# Mutating a minibinder against a bacterial acetyltransferase

The target was an acetyltransferase from Alphaproteobacteria, possibly just one domain of the protein. The site lay near its N-terminus, where short, largely hydrophobic strands and their connecting loops offered backbone groups for hydrogen bonding.

Target sequence: MDNVIIGDGACLSPFVTLTSNIRIGKCFHANLYSYVEHDCTIGDFVTLAPGAKVNGDITIGDNAYIGSGAVIRQGITIGSGATVGMGAVVVRDVPPEATVVGNPAKLLVKNKPESSI

Starting minibinder, 67 residues: DRSRRRLRITVGPPTGENGNTYTITVTTKKGTKDYDVTKDESDKEIKESDDKDKDKVLIEIKVRLAQ

In silico complex, binder last:
Amino acid sequence: MDNVIIGDGACLSPFVTLTSNIRIGKCFHANLYSYVEHDCTIGDFVTLAPGAKVNGDITIGDNAYIGSGAVIRQGITIGSGATVGMGAVVVRDVPPEATVVGNPAKLLVKNKPESSI
Amino acid sequence: DRSRRRLRITVGPPTGENGNTYTITVTTKKGTKDYDVTKDESDKEIKESDDKDKDKVLIEIKVRLAQ
């Protein structure tokens, strides 16, 4: 099926591009110069920061945040509530609620178990 | 599969006296159409259906002016 369906509350900035066979839920926010390529499924309350690049065949769960200038490889799944850091280059699936940063993107670990003593 | 690559939605830059208007350009197999959205509109519905089958939706979005 070749269509583009976006739920209520979408907020699209200038220079945003969407292509073919895309489903997006409620309250989608796409900032300047971000794009969503073909065959993507995006949940509710997802935000694309400026210049975020969602390539083809990507799934993004509810409440995920895609940081400025991040690039997501075709075929990736971004779990619900995940955060993709600014400028990150995502080449593997991101678990729900995880934060990934860098090129290539890796899980951001903030806690120091030994220092918690 | 080639039909999946024919759709494109592009949001143009703000225009008008105070930057109150932007144009959403929609390309489907039916051609290209422009939809103007102003700050005075809370939501703009853009819906395109197949000419030969009105139940086959090509584009359906409801969008407001970004901040």

All structures were computed, and each outcome reflects how a prediction model scored that variant's interface, with nothing measured.

Two binder strands made most of the starting interface. On strand 1, I9 and V11 paired with the backbone of target F15, V16 and L18. On strand 5, L58, E60 and R64 paired with target V4, I6 and A10. Each trial began from the best design so far, called the current lead.

## Trial 1: V11L, P14G, Y22E

V11L, P14G and Y22E together came out far behind the starting design in the prediction. Binder V11 had rested against target L12, S13, P14 and V16, the binder's loop residue P14 had met the target's own P14, and Y22 on binder strand 2 had grazed target L12.

The variant could not be placed reliably, so its contacts were unknown. Leucine may have crowded a snug site, glycine may have loosened the loop, or glutamate may have brought charge too near a nonpolar patch.

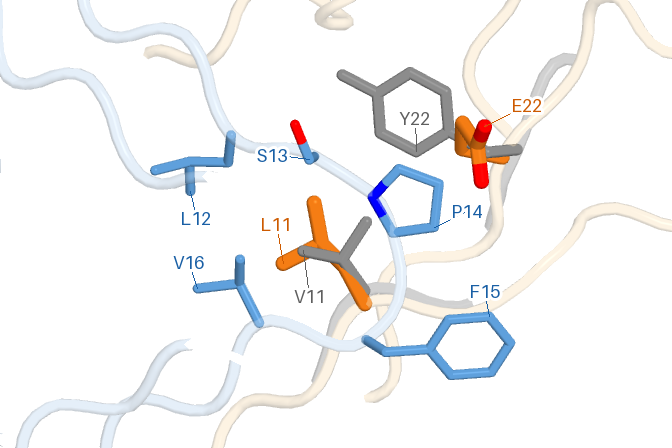
V11L and Y22E beside target L12 through V16, with old side chains in gray, new ones in orange and target residues in blue. Each close-up shows one of several predicted models, with close polar atoms joined by dashes; some don't hold up in repeat predictions, and the text doesn't count them.

## Trial 2: Y22H, V63L

The calculation strongly disfavored Y22H with V63L. Both binder positions had faced target L12, Y22 lightly and V63 more closely from strand 5. The model found no dependable binding arrangement for the variant. The space around target L12 may be sensitive to shape, although the more polar histidine could equally have been responsible.

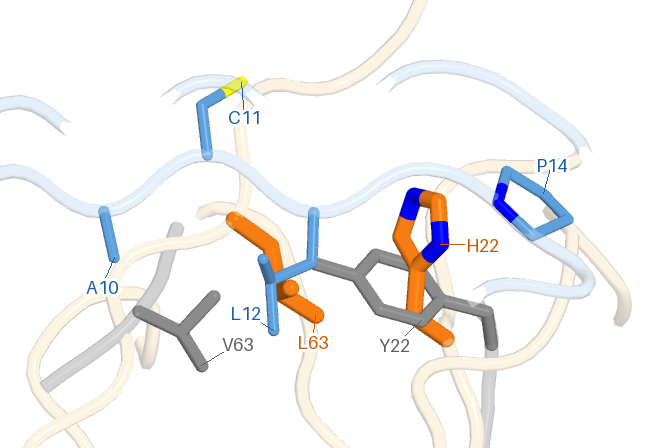
V63L and Y22H, overlaid on the earlier design's pose, near target A10, C11, L12 and P14.

## Trial 3: V57W, K62W

With V57W and K62W, the design was less likely to bind, by the model. Binder V57, just before strand 5, had made a backbone hydrogen bond to target N3, whereas W57 leaned on target D2. Binder position 62 only skimmed the region around target D8 and G9, before and after.

Packing also disappeared between binder I9 and target L18, and between binder I59 and target V4. The bulky rings may have shifted the strands while contributing little themselves.

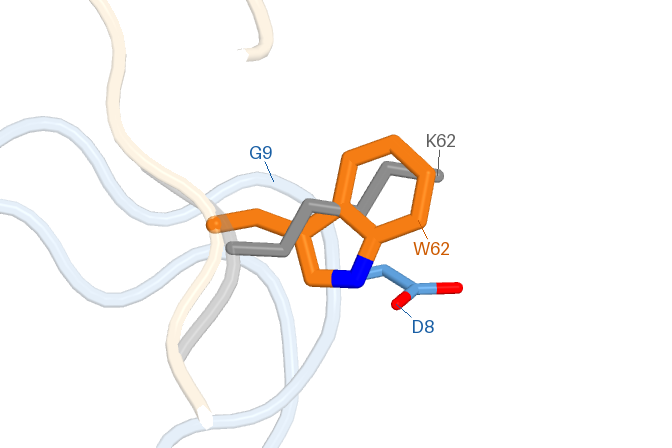
K62W next to target D8 and G9.

## Trial 4: G12A, I59G

G12A plus I59G fell far behind in the prediction. Binder G12 had sat in a loop at the fringe of target P14 and F15, and I59 on binder strand 5 had covered target V4. No trustworthy complex emerged. Glycine removes side-chain packing and is a poor strand former, which makes I59G a plausible cause, but alanine could also have strained the loop.

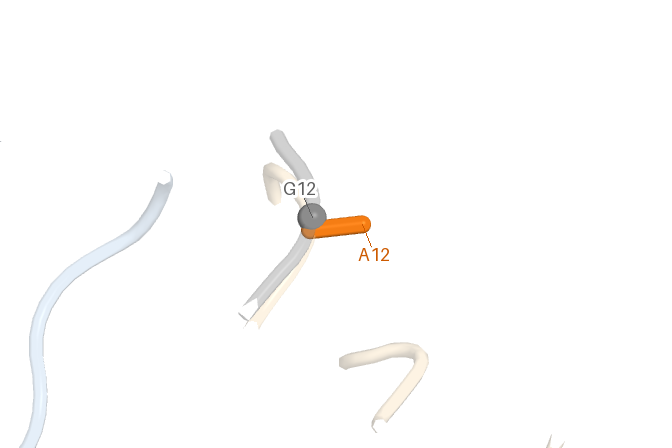
G12A, with no target residue near enough to draw.

## Trial 5: L7M, L58R, R64A

The combination of L7M, L58R and R64A was disfavored by the calculation. The binder's loop residue L7 had nestled among target D2, N3, V4 and S20. Binder L58 and R64 had paired with the backbone of target V4 and A10, and the arginine had also lain against target C11.

The variant's placement was uncertain. Backbone bonds can survive a substitution in principle, so altered side-chain packing or strand stability may have mattered.

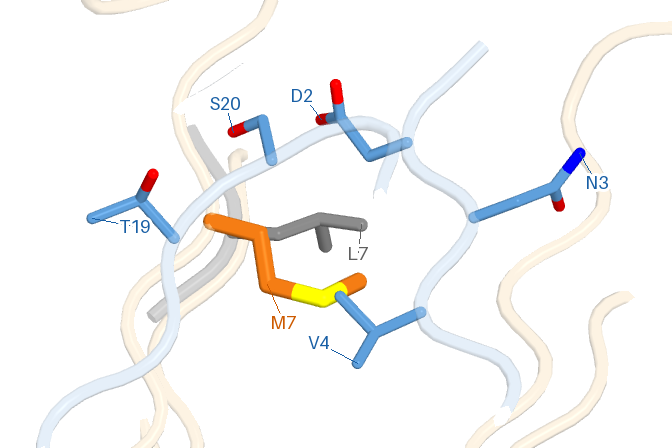
L7M among target D2, N3, V4, T19 and S20.

## Trial 6: L7N, P13Y, I59A

L7N, P13Y and I59A gave a design that was far inferior by the score, leaving the starting design as the current lead. All were nonpolar binder contacts: L7 with the area around target V4 and S20, P13 with target F15, and I59 with target V4. The model could not settle on a pose. Thinner hydrophobic cover for target V4 was one possible reason, and loss of the proline's rigidity another.

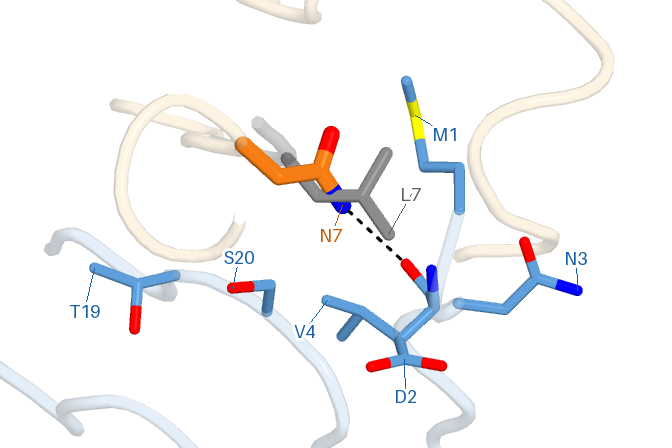
L7N with target M1 through V4, T19 and S20.

## Trial 7: E45T, I59V, I61M

E45T, I59V and I61M came out ahead in the prediction, and this variant became the current lead. On binder strand 5, V59 only brushed target V4, where isoleucine had packed, while M61 kept the contact with target I6. Position 45, on binder strand 4, had no consistent target contact in either form.

Further along, binder R64 gained a backbone bond with target L12. The smaller valine and flexible methionine may have let the strand pair more fully, and threonine generally suits strands, but no single mutation could be credited.

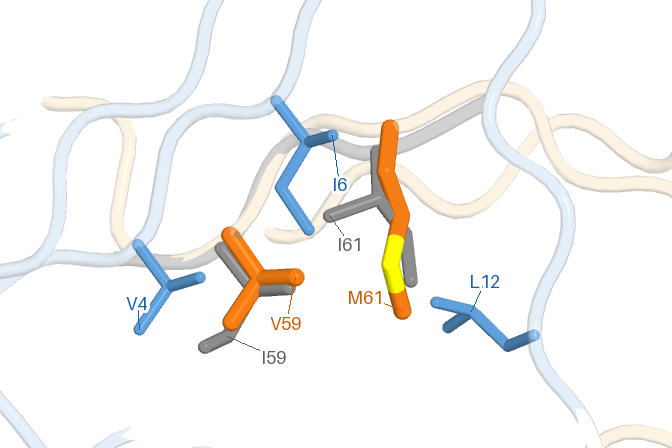
I61M and I59V near target V4, I6 and L12.

## Trial 8: E60L

E60L was about level with the current lead by the score and was not kept. Glutamate and leucine made the same backbone bonds from binder strand 5 to target V4 and I6. Since trading a charge for a hydrocarbon changed so little, this position probably contributed mainly through its backbone.

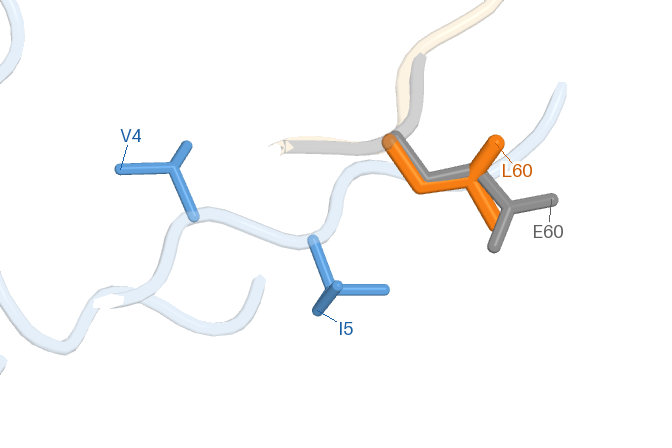
E60L alongside target V4 and I5.

## Trial 9: R4Q, L58G, R64Q

The model judged R4Q, L58G and R64Q together much less likely to bind. Binder Q64 still paired with target A10 but lost arginine's packing on target C11 and the backbone bond to target L12. In the binder's N-terminal loop, Q4 gave up faint contacts with target D2 and S20.

Binder G58 stayed paired with target V4 and picked up a bond to target N3, while binder V57 let go of target N3 and I5. Strand 5 therefore seemed to have been disturbed at both ends.

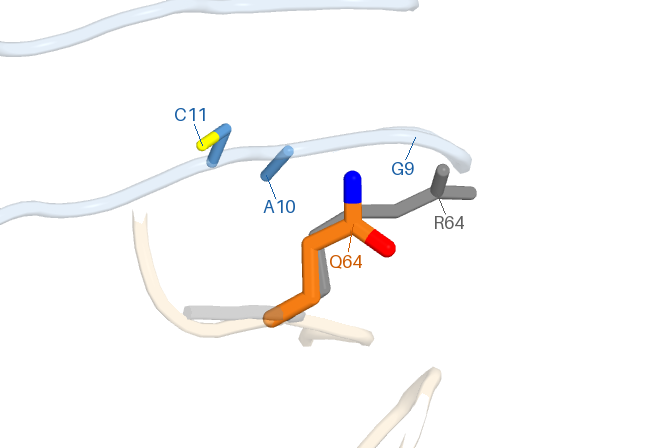
R64Q beside target G9, A10 and C11.

## Trial 10: R5Q

R5Q left the prediction essentially unchanged and was not carried forward. In the current lead, this binder loop arginine had only glanced off target D2 and S20, whereas glutamine rested on target H38. The added contact brought no clear benefit, perhaps because this end of the binder was mobile.

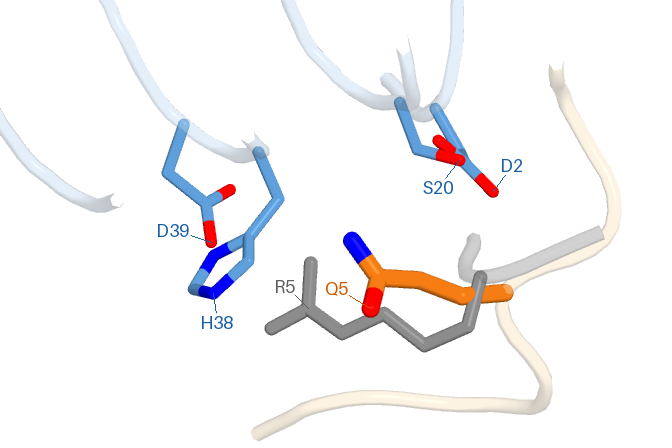
R5Q with target D2, S20, H38 and D39.

## Trial 11: E60I, R64A

E60I with R64A was heavily disfavored by the calculation. Binder I60 remained paired with target I6 but not V4. Binder A64 lost the backbone bonds to target A10 and L12 and scarcely reached C11, and binder V57 again released target N3 and I5.

Every variant replacing binder R64 had fallen behind, suggesting that its long side chain helped seat the strand against target C11. It was never changed alone, however.

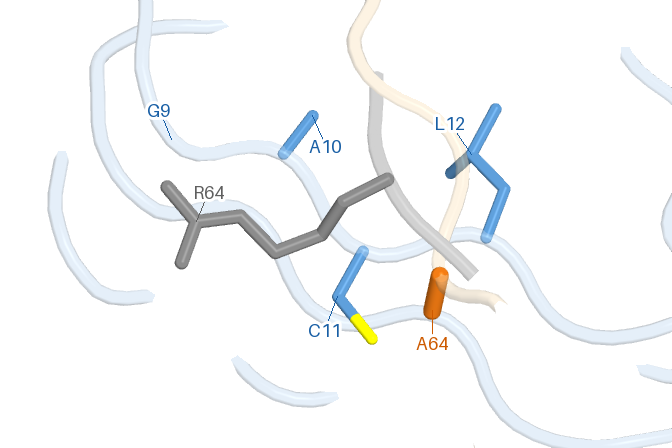
R64A facing target G9 through L12.

## Trial 12: S3I, L7R

S3I and L7R proved inferior by the score. Binder position 3 made no lasting contact either way. Binder R7 formed a salt bridge with target D2 and a hydrogen bond to its backbone, and still touched target S20, but lost leucine's packing on target N3 and V4 and its bond to S20. An exposed salt bridge competes with water, so it may have been poor compensation.

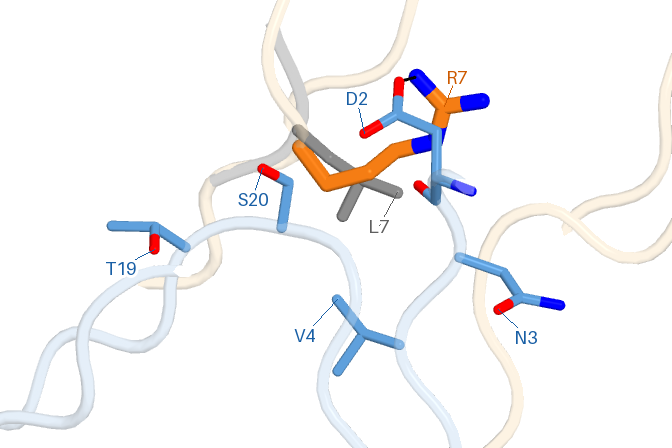
L7R near target D2, N3, V4, T19 and S20.

## Trial 13: V57A

V57A roughly tied with the current lead in the prediction, so valine stayed. Binder A57 kept the backbone bond to target N3 but no longer reached target I5. Elsewhere, binder A66 gained a backbone bond with target L12, and binder L7 lost its bond to target S20. Either these changes offset one another or each mattered little.

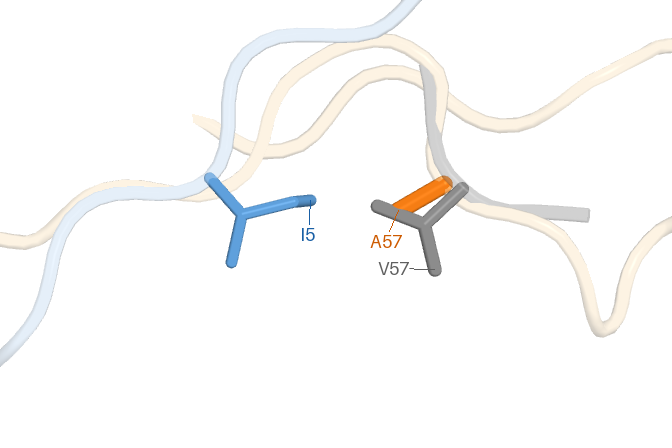
V57A next to target I5.

## Trial 14: R4E, L7M, M61Y

R4E, L7M and M61Y made binding far less likely, by the model. Binder R4 had lain loosely near target D2 and S20, binder L7 had packed around target V4, and binder M61 had met target I6.

The new complex was too uncertain to interpret. Tyrosine may have been too bulky beside target I6, glutamate may have been repelled by target D2, or methionine may have fitted less well than leucine.

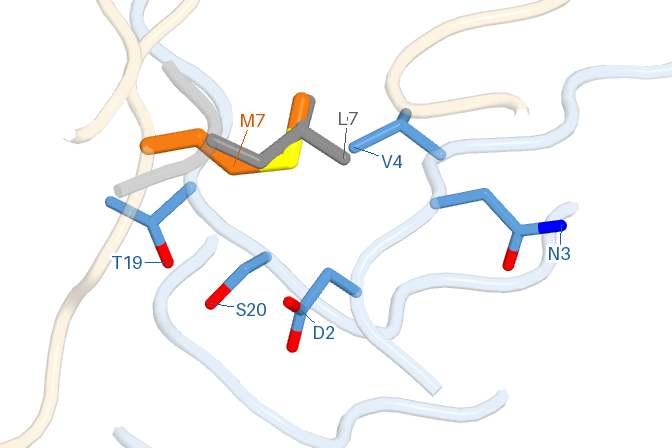
L7M shown with target D2, N3, V4, T19 and S20.

## Trial 15: L65M, A66P

The calculation favored L65M with A66P, and both entered the current lead. In the binder's C-terminal loop, A66 had made only light contact with target C11, L12 and S13, whereas P66 packed against them. Binder position 65 remained marginal.

Binder Y22 gained a hydrogen bond to the backbone of target L12, although binder R64 lost its own bond there and binder L7 lost its bond to target S20. Proline's ring plausibly filled space and stiffened the tail, but it was not tested apart from L65M.

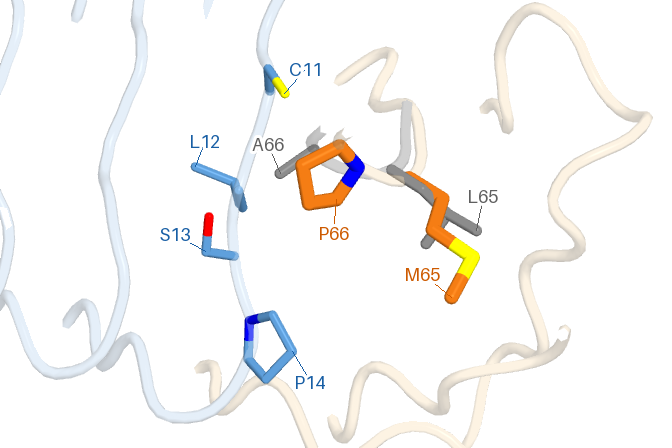
A66P and L65M beside target C11 through P14.

## Trial 16: D43F

D43F was superior by the score and was carried forward. The aspartate, in a binder loop, had made no stable target contact, while phenylalanine lay against target G9. Binder R64 also regained its backbone bond with target L12.

Here the gain belonged to a single mutation. Glycine leaves its backbone exposed, which probably gave the flat ring a surface to rest on. Removing a negative charge in the neighborhood of target D8 may also have helped.

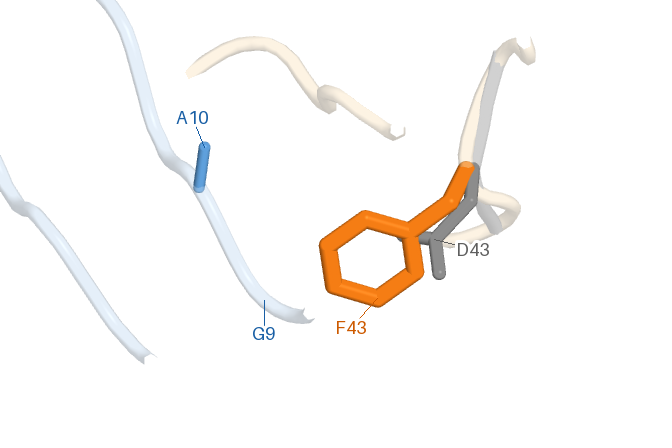
D43F by target G9 and A10.

## Trial 17: L7T, P66N

L7T and P66N came out behind in the prediction. Binder T7 hydrogen bonded to target D2 and S20 and kept most of leucine's contacts, apart from target N3. Binder N66 hydrogen bonded to target L12 and S13 but packed only against C11, and binder Y22 lost its packing on target L12. The new polar bonds apparently did not repay the lost nonpolar fit.

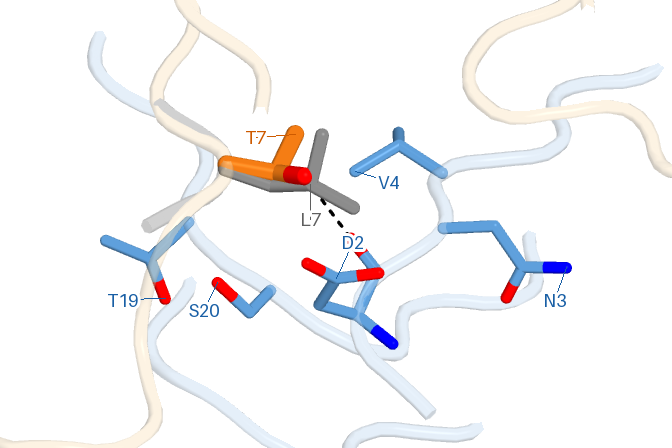
L7T amid target D2, N3, V4, T19 and S20.

## Trial 18: D34K, Y35F, S42V

D34K, Y35F and S42V were strongly disfavored as a set by the calculation. Binder positions 34 and 35, on strand 3, and loop position 42 had no persistent target contact before or after, so direct contacts did not explain the result.

Even so, binder V11 lost its packing on target V16, and binder Y22 lost both its packing and its hydrogen bond at target L12. The mutations may have altered the fold supporting those residues.

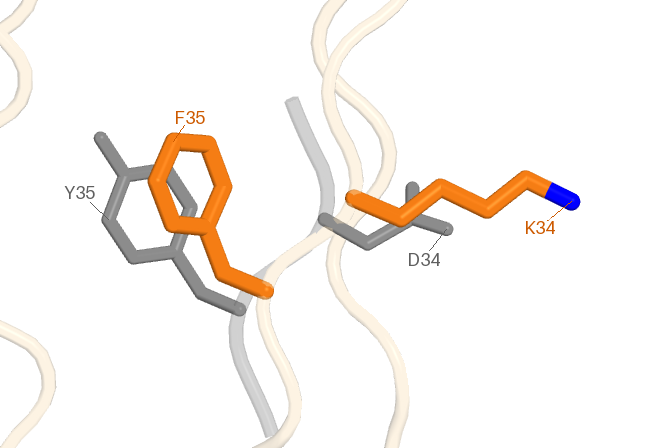
D34K and Y35F, with no target residue close enough to show.

## The final design

The best design came from trial 16 and carried D43F, E45T, I59V, I61M, L65M and A66P. It was far ahead of the start in the prediction, with a confidently modelled interface.

Final sequence: DRSRRRLRITVGPPTGENGNTYTITVTTKKGTKDYDVTKDESFKTIKESDDKDKDKVLVEMKVRMPQ

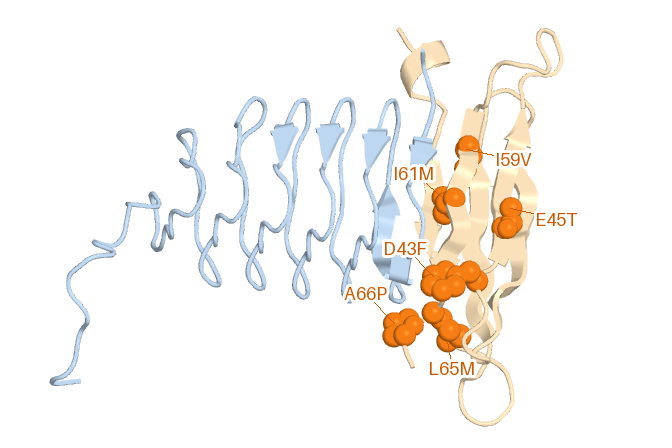
The whole final complex, with the target in pale blue, the binder in pale orange and side chains that differ from the start as orange spheres.

## What this target wants from a binder

The predictions favored backbone pairing along two binder strands: I9 and V11 with target F15, V16 and L18, and L58, E60, K62 and R64 with target V4, I6, A10 and L12. Binder position 60 accepted leucine as readily as glutamate. The best design kept long basic side chains at 62, for a salt bridge with target D8, and at 64, against target C11.

Around that pairing, the model preferred moderately sized nonpolar side chains: binder L7 and I9 on target V4, binder M61 on target I6, and binder V11 and V63 on target L12. Rings served at the edges, with binder F43 on target G9, binder Y22 and P66 around target L12, and binder P13 and P14 on target F15 and P14.

Disfavored variants included those with glycine or large aromatics in strand 5, polar replacements at binder 7 or 66, substitutions of binder Y22 or R64, or changes to the scaffold around strand 3. Those mutations all came in combinations, so they are tentative warnings, and the aromatic ring at binder 43 was the only predicted gain isolated to one position.